# Editing a nanobody against a Nocardia RNA polymerase beta subunit

The starting design is a 123-residue nanobody that sets all three CDRs against a sequence from the Nocardia DNA-directed RNA polymerase subunit beta, possibly a single domain of it.

Target: MAGVASTDESCRNPRRRRRDPRHLGSRTATEGYRTVGIAFSSDTVITRCDFYRRCGLPAEIDPSGELITFRTGNIGAITVPSALAAQVRLHLRDRGIDGGPIISHLRSKRWTFVVIPGVPDQWQLEGELFRLNVSVAGAGAEIALPAPTPASAAVRCWVQGPAGRSWPSGATVIEALRSCRSKAAWVIE

Starting nanobody: EVQLLESGGGEVQPGGSLRLSCAASGFTFSSYDMSWYRQAPGKQREWVSTINYKGYAFYAESVKGRFTISRDNAKNTLYLQMSSLRAEDTAVYYCAKGKYANWRVFGGEDLYWGQGTLVTVKP

A model of the two together, with the target as the first chain:
């Protein structure tokens, strides 16, 4: 396990939906008792990038020095509208499948699933994904990760952090997504 | 540094055709979805067409059947073939790319834009 099932930078829910401190996203006194807090107080773009690399993400720091990215290849990315993505996450969980690392994009209201590549290459699928506002990143594409800077924190956070995860295939995510389709859940139709 | 340079605009009679080009550099062109947008005087910028990295094309209803988007990954160039042009197609046309691949949204923030090329369809 590349790290503890920690409270990596979690997405801010509406204040009312803040994570229960006793369970997930807890900032309990235990974090204050451990030297892990010192390691996280050294949570810089550099140390965060190293942490992601230990989790298996080929993370790099962008030219500005304030953002962290990785380039797809052996690792893929599928970006899904947040309402549908939340259904996909629950669908996978109900079947005992870990959804892997999941990034929330706060302004666009979409989630990115980090996946093992394997999405079927079919033209009818492409039309369906387009109408659902779902994007499958091409190989060699740059994917933004949450970084501990104001610029990143304003727009990206983890729904599920990268540590201690079993990553789904792209095909698994797409199948779950197709099972979860509902007109009522979509802005785009 | 990402650069997008549109060309091919001009004046045309109704029913005419034009082919727009967008020369792209500073990123791995073949890995990204690419889009065309347009902005008519006094209006907000609107989505016209997108071609995904695999070459599948999508169109706004107002241009479907008249416009064809394509890409040449060897030349890092995006194209828009416009046919059956109408007065309401008069606009500045922009080539666009998402800043990161997991930020692929229609009309969303964090797009790189070219400087645009003007298309004028005369009355």
């Amino acid at each position: 396990m590349a790290g503890v099932a920690s409270t990596d930078e979690s997405c801010r829910n509406p204040r009312r939906r803040r994570r229960d401190p006793r369970h997930l996203g807890s900032r309990t006194a235990t974090e204050g008792y451990r030297t892990v807090g010192i390691a996280f107080s050294s949570d810089t773009v550099i140390t965060r990038c190293d942490f992601y690399r230990r989790c298996g993400l080929p993370a790099e720091i962008d030219p500005s020095g304030e953002l962290i990215t990785f380039r797809t290849g052996n690792i893929g990315a599928i970006t899904v509208p947040s309402a549908l993505a939340a259904q996909v996450r629950l669908h996978l969980r109900d079947r005992g499948i870990d959804g892997g690392p999941i990034i929330s994009h706060l302004r666009s209201k979409r989630w990115t699933f980090v996946v093992i590549p394997g999405v079927p290459d079919q033209w009818q699928l492409e039309g369906e994904l387009f109408r659902l506002n779902v994007s499958v990143a091409g190989a060699g594409a740059e994917i933004a990760l949450p970084a501990p800077t104001p610029a990143s924190a304003a727009v990206r956070c983890w729904v599920q952090g990268p540590a201690g995860r079993s990553w789904p295939s792209g095909a698994t995510v797409i199948e779950a997504l197709r099972s979860c389709r509902s007109k009522a859940a979509w802005v785009i139709e | 540094e990402v650069q997008l340079l549109e060309s091919g605009g001009g004046e045309v009679q109704p029913g005419g055709s034009l082919r727009l080009s967008c020369a792209a550099s500073g990123f791995t062109f073949s890995s990204y979805d690419m889009s065309w947008y347009r902005q008519a005087p006094g209006k907000q910028r609107e989505w016209v067409s997108t071609i995904n990295y695999k070459g599948y094309a999508f169109y706004a209803e107002s241009v479907k059947g008249r416009f064809t988007i394509s890409r040449d990954n060897a030349k890092n160039t995006l194209y828009l073939q416009m046919s059956s042009l109408r007065a309401e197609d008069t606009a500045v046309y922009y080539c666009a790319k998402g800043k990161y691949a997991n930020w692929r949204v229609f009309g969303g923030e964090d797009l790189y834009w070219g400087q645009g090329t003007l298309v004028t369809v005369k009355p």

Structures and binding verdicts alike are computed predictions, with no experiment behind them. Numbering is sequential along each chain rather than by an antibody scheme.

In CDR1, S31 and Y32 hydrogen-bond to the target backbone at A139 and E142. CDR2 gathers around target helix residues W123, E126 and F130. In CDR3, Y100 lies across target L67, T69, E142 and A144, while binder A101 pairs backbone to backbone with E142. Each design below is compared with its parent, the best design so far.

## N102G and E109D

With N102G and E109D in CDR3, predicted binding holds steady, and the parent stays. Glycine gives up the asparagine's hydrogen bonds to target H105 and the A144 backbone, but its own backbone finds target S135, perhaps compensating. The shorter aspartate only grazes target R107.

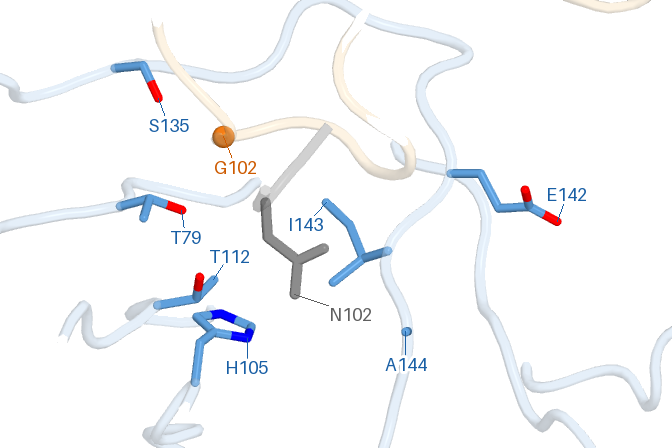
N102G near target H105, S135 and A144, with the old side chain gray, the new residue orange and the target blue. Only one of the repeated predictions is pictured each time, with dashes for its possible hydrogen bonds; some don't hold up in repeat predictions, and the text doesn't count them.

## Y32V and Y100M

The predicted effect of Y32V in CDR1 with Y100M in CDR3 is unfavorable. Valine cannot make the tyrosine's hydrogen bond to the target E142 backbone, and methionine leaves the L67 patch, just brushing target N133. The nanobody resettles, gaining hydrogen bonds through T28 but losing its A101 backbone pairing. Either edit could be responsible.

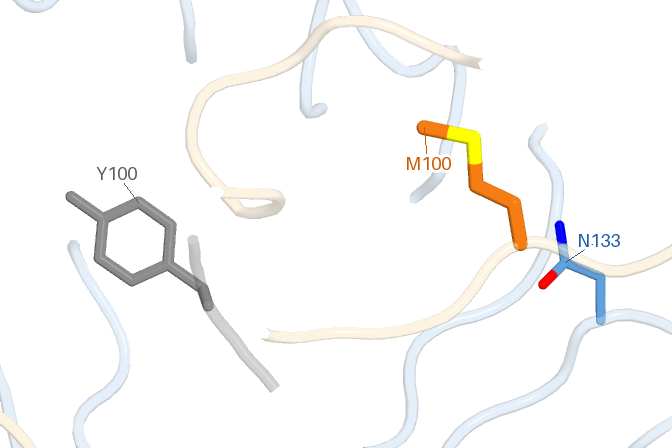
Y100M near target N133, with the old binder laid onto the new pose.

## N102Y

The binder bearing N102Y is predicted to perform like the parent, which stays. The ring rests against target T79 and H105, without the asparagine's hydrogen bonds. Aromatic packing may roughly repay the lost polar contacts.

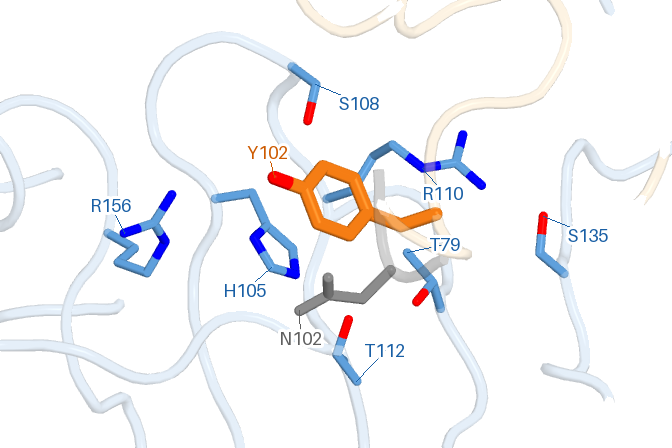
N102Y among target T79, H105 and T112.

## Y100I

For Y100I, the computed verdict is worse binding. Isoleucine finds no lasting partner, the nanobody moves, and its A101 again loses the pairing with target E142. Neither aliphatic replacement holds the patch, suggesting that the tyrosine's reach and flat ring matter beyond simple hydrophobicity.

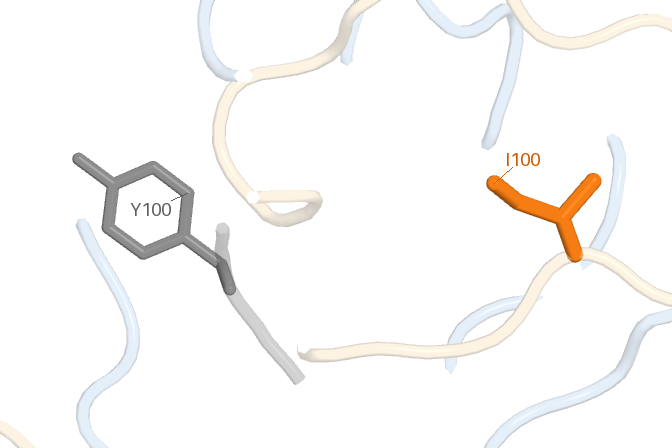
Y100I, with the old binder laid onto the new pose and no target residue close enough to draw.

## Y53H

Y53H in CDR2 has a favorable effect on predicted binding and becomes the parent. The smaller, more polar ring meets the same target loop residues, A137 and G138. Binder R104 replaces W103 against target S108, and binder K54 loses its salt bridge to target D121. These contacts do not explain the gain.

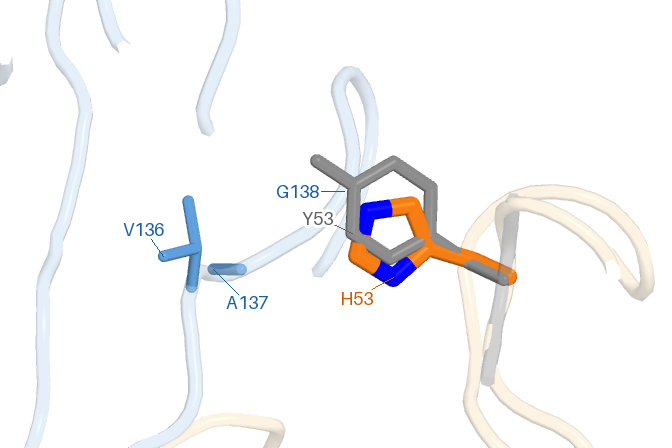
Y53H beside target V136, A137 and G138.

## Y56R

The binder bearing Y56R in CDR2 is expected to match the parent, and the edit is not kept. Arginine stays against target W123 and hydrogen-bonds to its backbone, but leaves E126 and approaches the target's positive R131. Binder K54 regains its bridge to target D121. Gains and losses plausibly cancel.

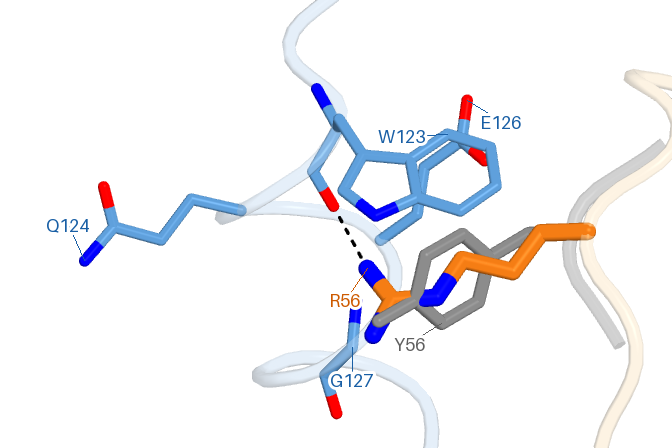
Y56R beside target W123, E126 and G127.

## Y32W and F106W

With Y32W in CDR1 and F106W in CDR3, predicted binding worsens sharply. Binder W32 touches target A141 and I143 but lacks the hydrogen bond to E142, while binder W106 loses the aromatic contact with target F130. The nanobody repositions, and its Y100 slips off target T69 and E142. The indoles may be too bulky, though their effects cannot be separated.

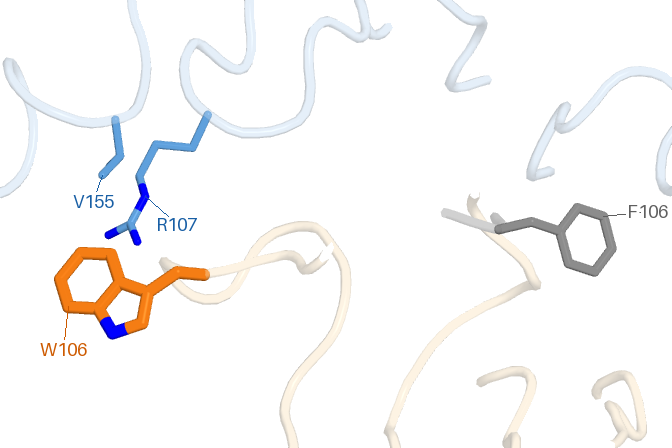
F106W with target R107 and V155, the old binder laid onto the new pose.

## Y56D and R104K

The predicted effect of Y56D in CDR2 with R104K in CDR3 is strongly unfavorable. In the parent, the tyrosine meets target W123 and E126, and the arginine target S108. The variant cannot be placed reliably. Repulsion between the aspartate and E126 is a reasonable guess, but the lysine may contribute.

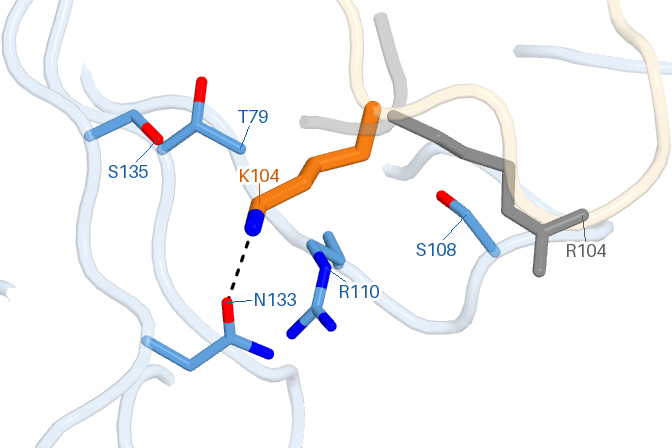
R104K with target S108, R110 and N133.

## H53N and Y56R

The binder bearing H53N and Y56R is predicted to underperform the parent. Asparagine only skims the target loop where histidine rested, and arginine again engages target W123. Binder N102 also loses its bond to the target A144 backbone. Since Y56R alone is neutral, suspicion falls on losing the ring at 53, or on the combination.

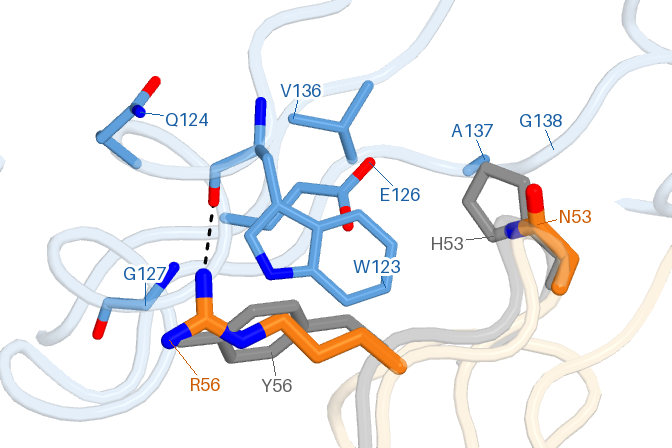
H53N and Y56R with target W123, E126, V136 and G138.

## Y56N

For Y56N, the computed verdict is much worse binding. Asparagine still touches target W123 and E126, and contacts even appear elsewhere, so the contacts leave this drop unexplained. A small amide may cover the helix less well than tyrosine or a long arginine.

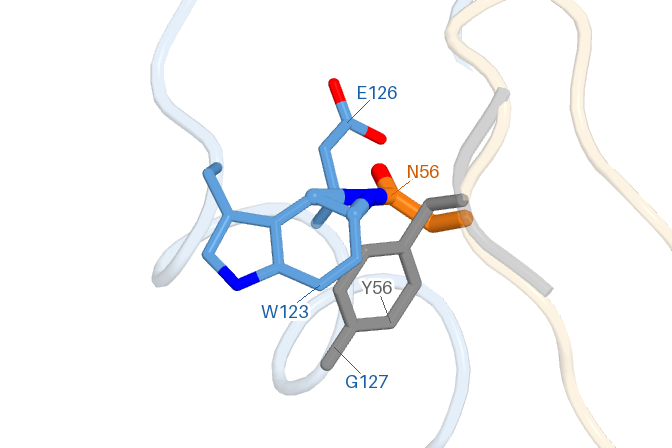
Y56N beside target W123, E126 and G127.

## S31N

S31N in CDR1 is strongly unfavorable for predicted binding. The hydrogen bond to the target A139 backbone and the contact with G140 survive, but contact with A141 goes. That seems little for so large a loss; perhaps this spot against the target backbone suits only a small side chain.

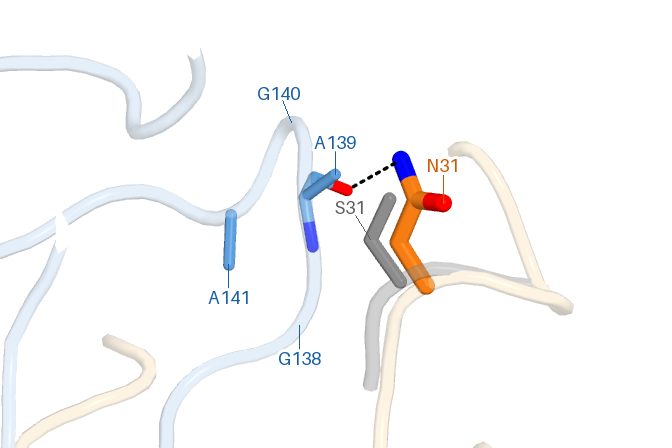
S31N beside target A139, G140 and A141.

## W103T and R104Q

The binder bearing W103T and R104Q in CDR3 is predicted to outperform the parent, and both edits carry forward. Tryptophan had leaned on target V155 and arginine on S108; threonine now grazes target H105 and R156, and glutamine has no regular partner. Neighboring binder N102 gains packing against target A144. Shedding bulk, or positive charge near the target's arginines, may help the loop settle, but neither edit can be credited alone.

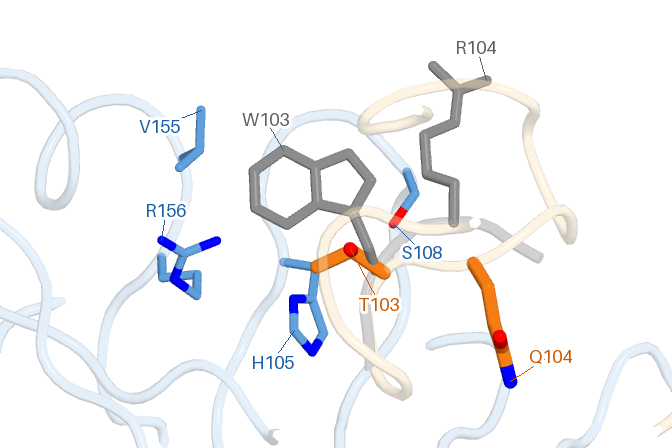
W103T and R104Q with target H105, S108, V155 and R156.

## G98P

With G98P at the base of CDR3, predicted binding improves, giving a new parent. Neither residue holds a contact with the target. Elsewhere, binder S31, Y56 and N102 recover contacts with target G140, W123 and H105 respectively. Proline restricts the backbone, so it may favor the loop's bound shape.

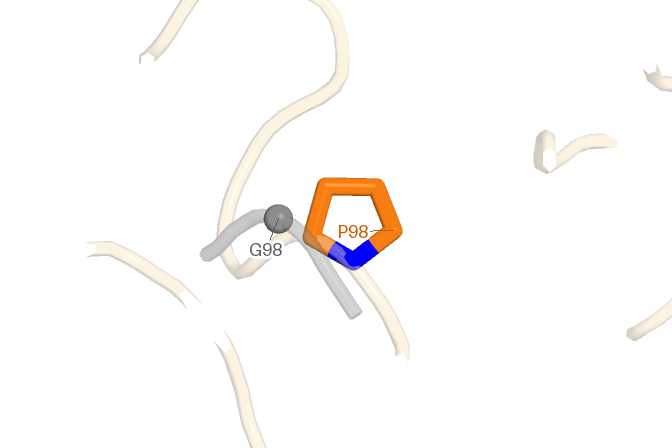
G98P, with no target residue close enough to draw.

## Y32N and A101R

The computed effect of Y32N in CDR1 with A101R in CDR3 is severely unfavorable. Both original residues hydrogen-bond to the target E142 backbone, and the variant yields no trustworthy placement. Losing the ring, crowding the strand, or both could be responsible.

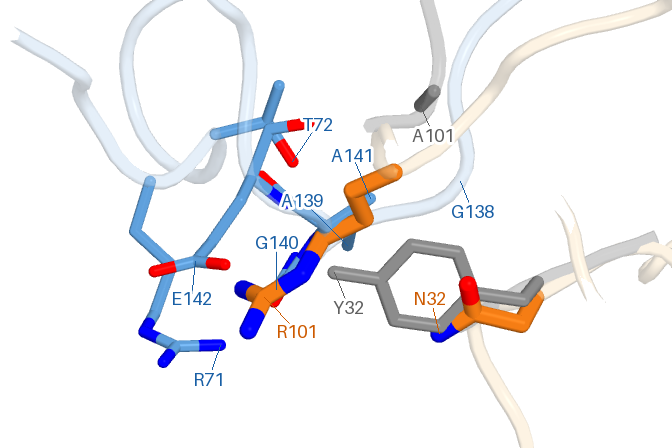
Y32N and A101R near target R71, A141 and E142, with the variant laid onto the parent's pose.

## S31G and Y56T

The binder bearing S31G and Y56T is expected to fall short of the parent. Glycine trades the serine's contacts for a backbone hydrogen bond to target G138. Threonine scarcely reaches the helix and lacks the bond that the parent's tyrosine makes to target D121. Binder N52 also lets go of target E126. Either shortened side chain could account for the loss.

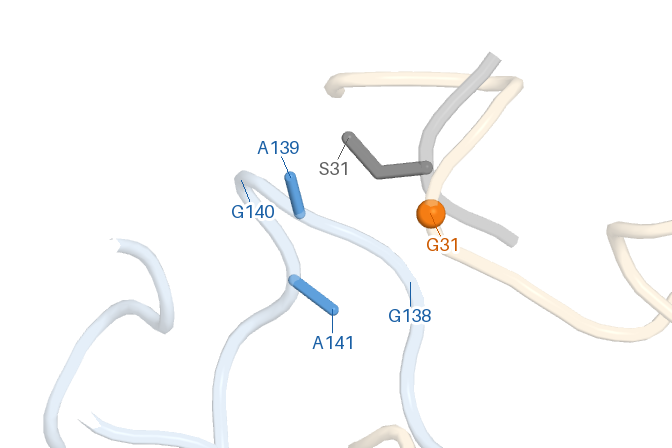
S31G beside target G138, A139, G140 and A141.

## N102I

For N102I, the predicted verdict is far worse binding. In this parent, the asparagine hydrogen-bonds to target H105, T112 and the A144 backbone. Isoleucine occupies the site without those bonds, probably leaving polar groups covered and unpaired. Glycine and tyrosine were tolerated in the starting design, so isoleucine's branched shape or the parent's richer network may matter too.

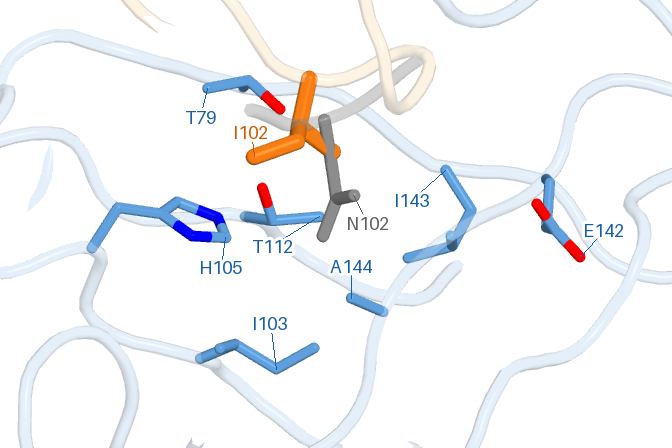
N102I among target T79, H105, T112 and I143.

## A101R

A101R alone is strongly unfavorable for predicted binding. Alanine tucks against target A137 while pairing with the E142 backbone; with arginine, no dependable complex emerges. There is probably no room for the long, charged side chain. This edit could account for the earlier loss alongside Y32N, though it does not show Y32N to be harmless.

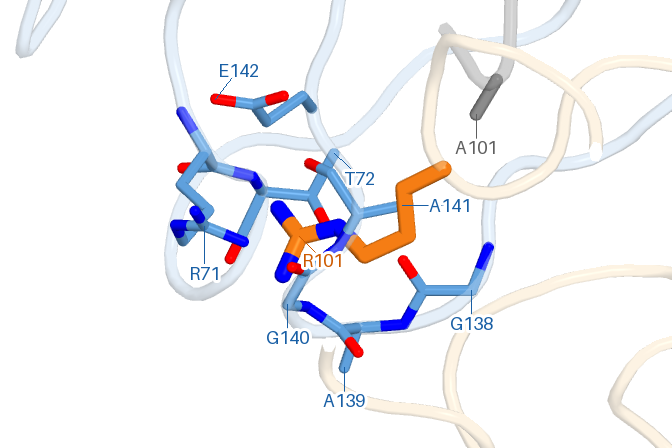
A101R near target R71, A141 and E142, with the variant laid onto the parent's pose.

## The final design: Y53H, G98P, W103T and R104Q

The best design carries Y53H, G98P, W103T and R104Q. Its interface is confidently modelled, and it is predicted to bind far better than the start.

Final nanobody: EVQLLESGGGEVQPGGSLRLSCAASGFTFSSYDMSWYRQAPGKQREWVSTINHKGYAFYAESVKGRFTISRDNAKNTLYLQMSSLRAEDTAVYYCAKPKYANTQVFGGEDLYWGQGTLVTVKP

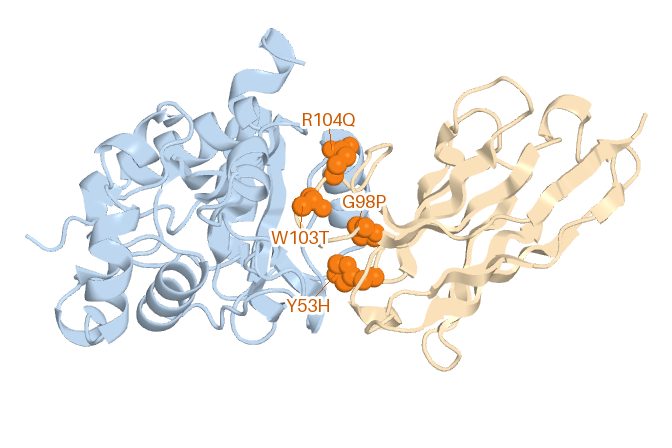
The final complex, target pale blue and binder pale orange, with side chains that differ from the start as orange spheres.

## What this target wants

Along the target's A139–A144 stretch, the predictions favor a close fit with hydrogen bonds to the backbone. On the binder, that means serine at 31, alanine at 101 and tyrosine at 100, and probably tyrosine at 32, which is never edited alone. Asparagine at 102 suits the polar site formed by target H105 and T112.

At the target helix, they favor a large side chain at binder 56, either tyrosine or arginine. Binder N52 and K54 give target E126 polar partners, while binder W47, F58 and F106 surround target F130 with aromatic rings. Histidine at binder 53, proline at 98 and the T103/Q104 pair are also preferred, though they add little or no direct contact.

The predictions argue against enlarging binder 31 or 101, putting a short polar residue at 56, or placing isoleucine at 100 or 102. They favor keeping the central contacts and adjusting the residues around them.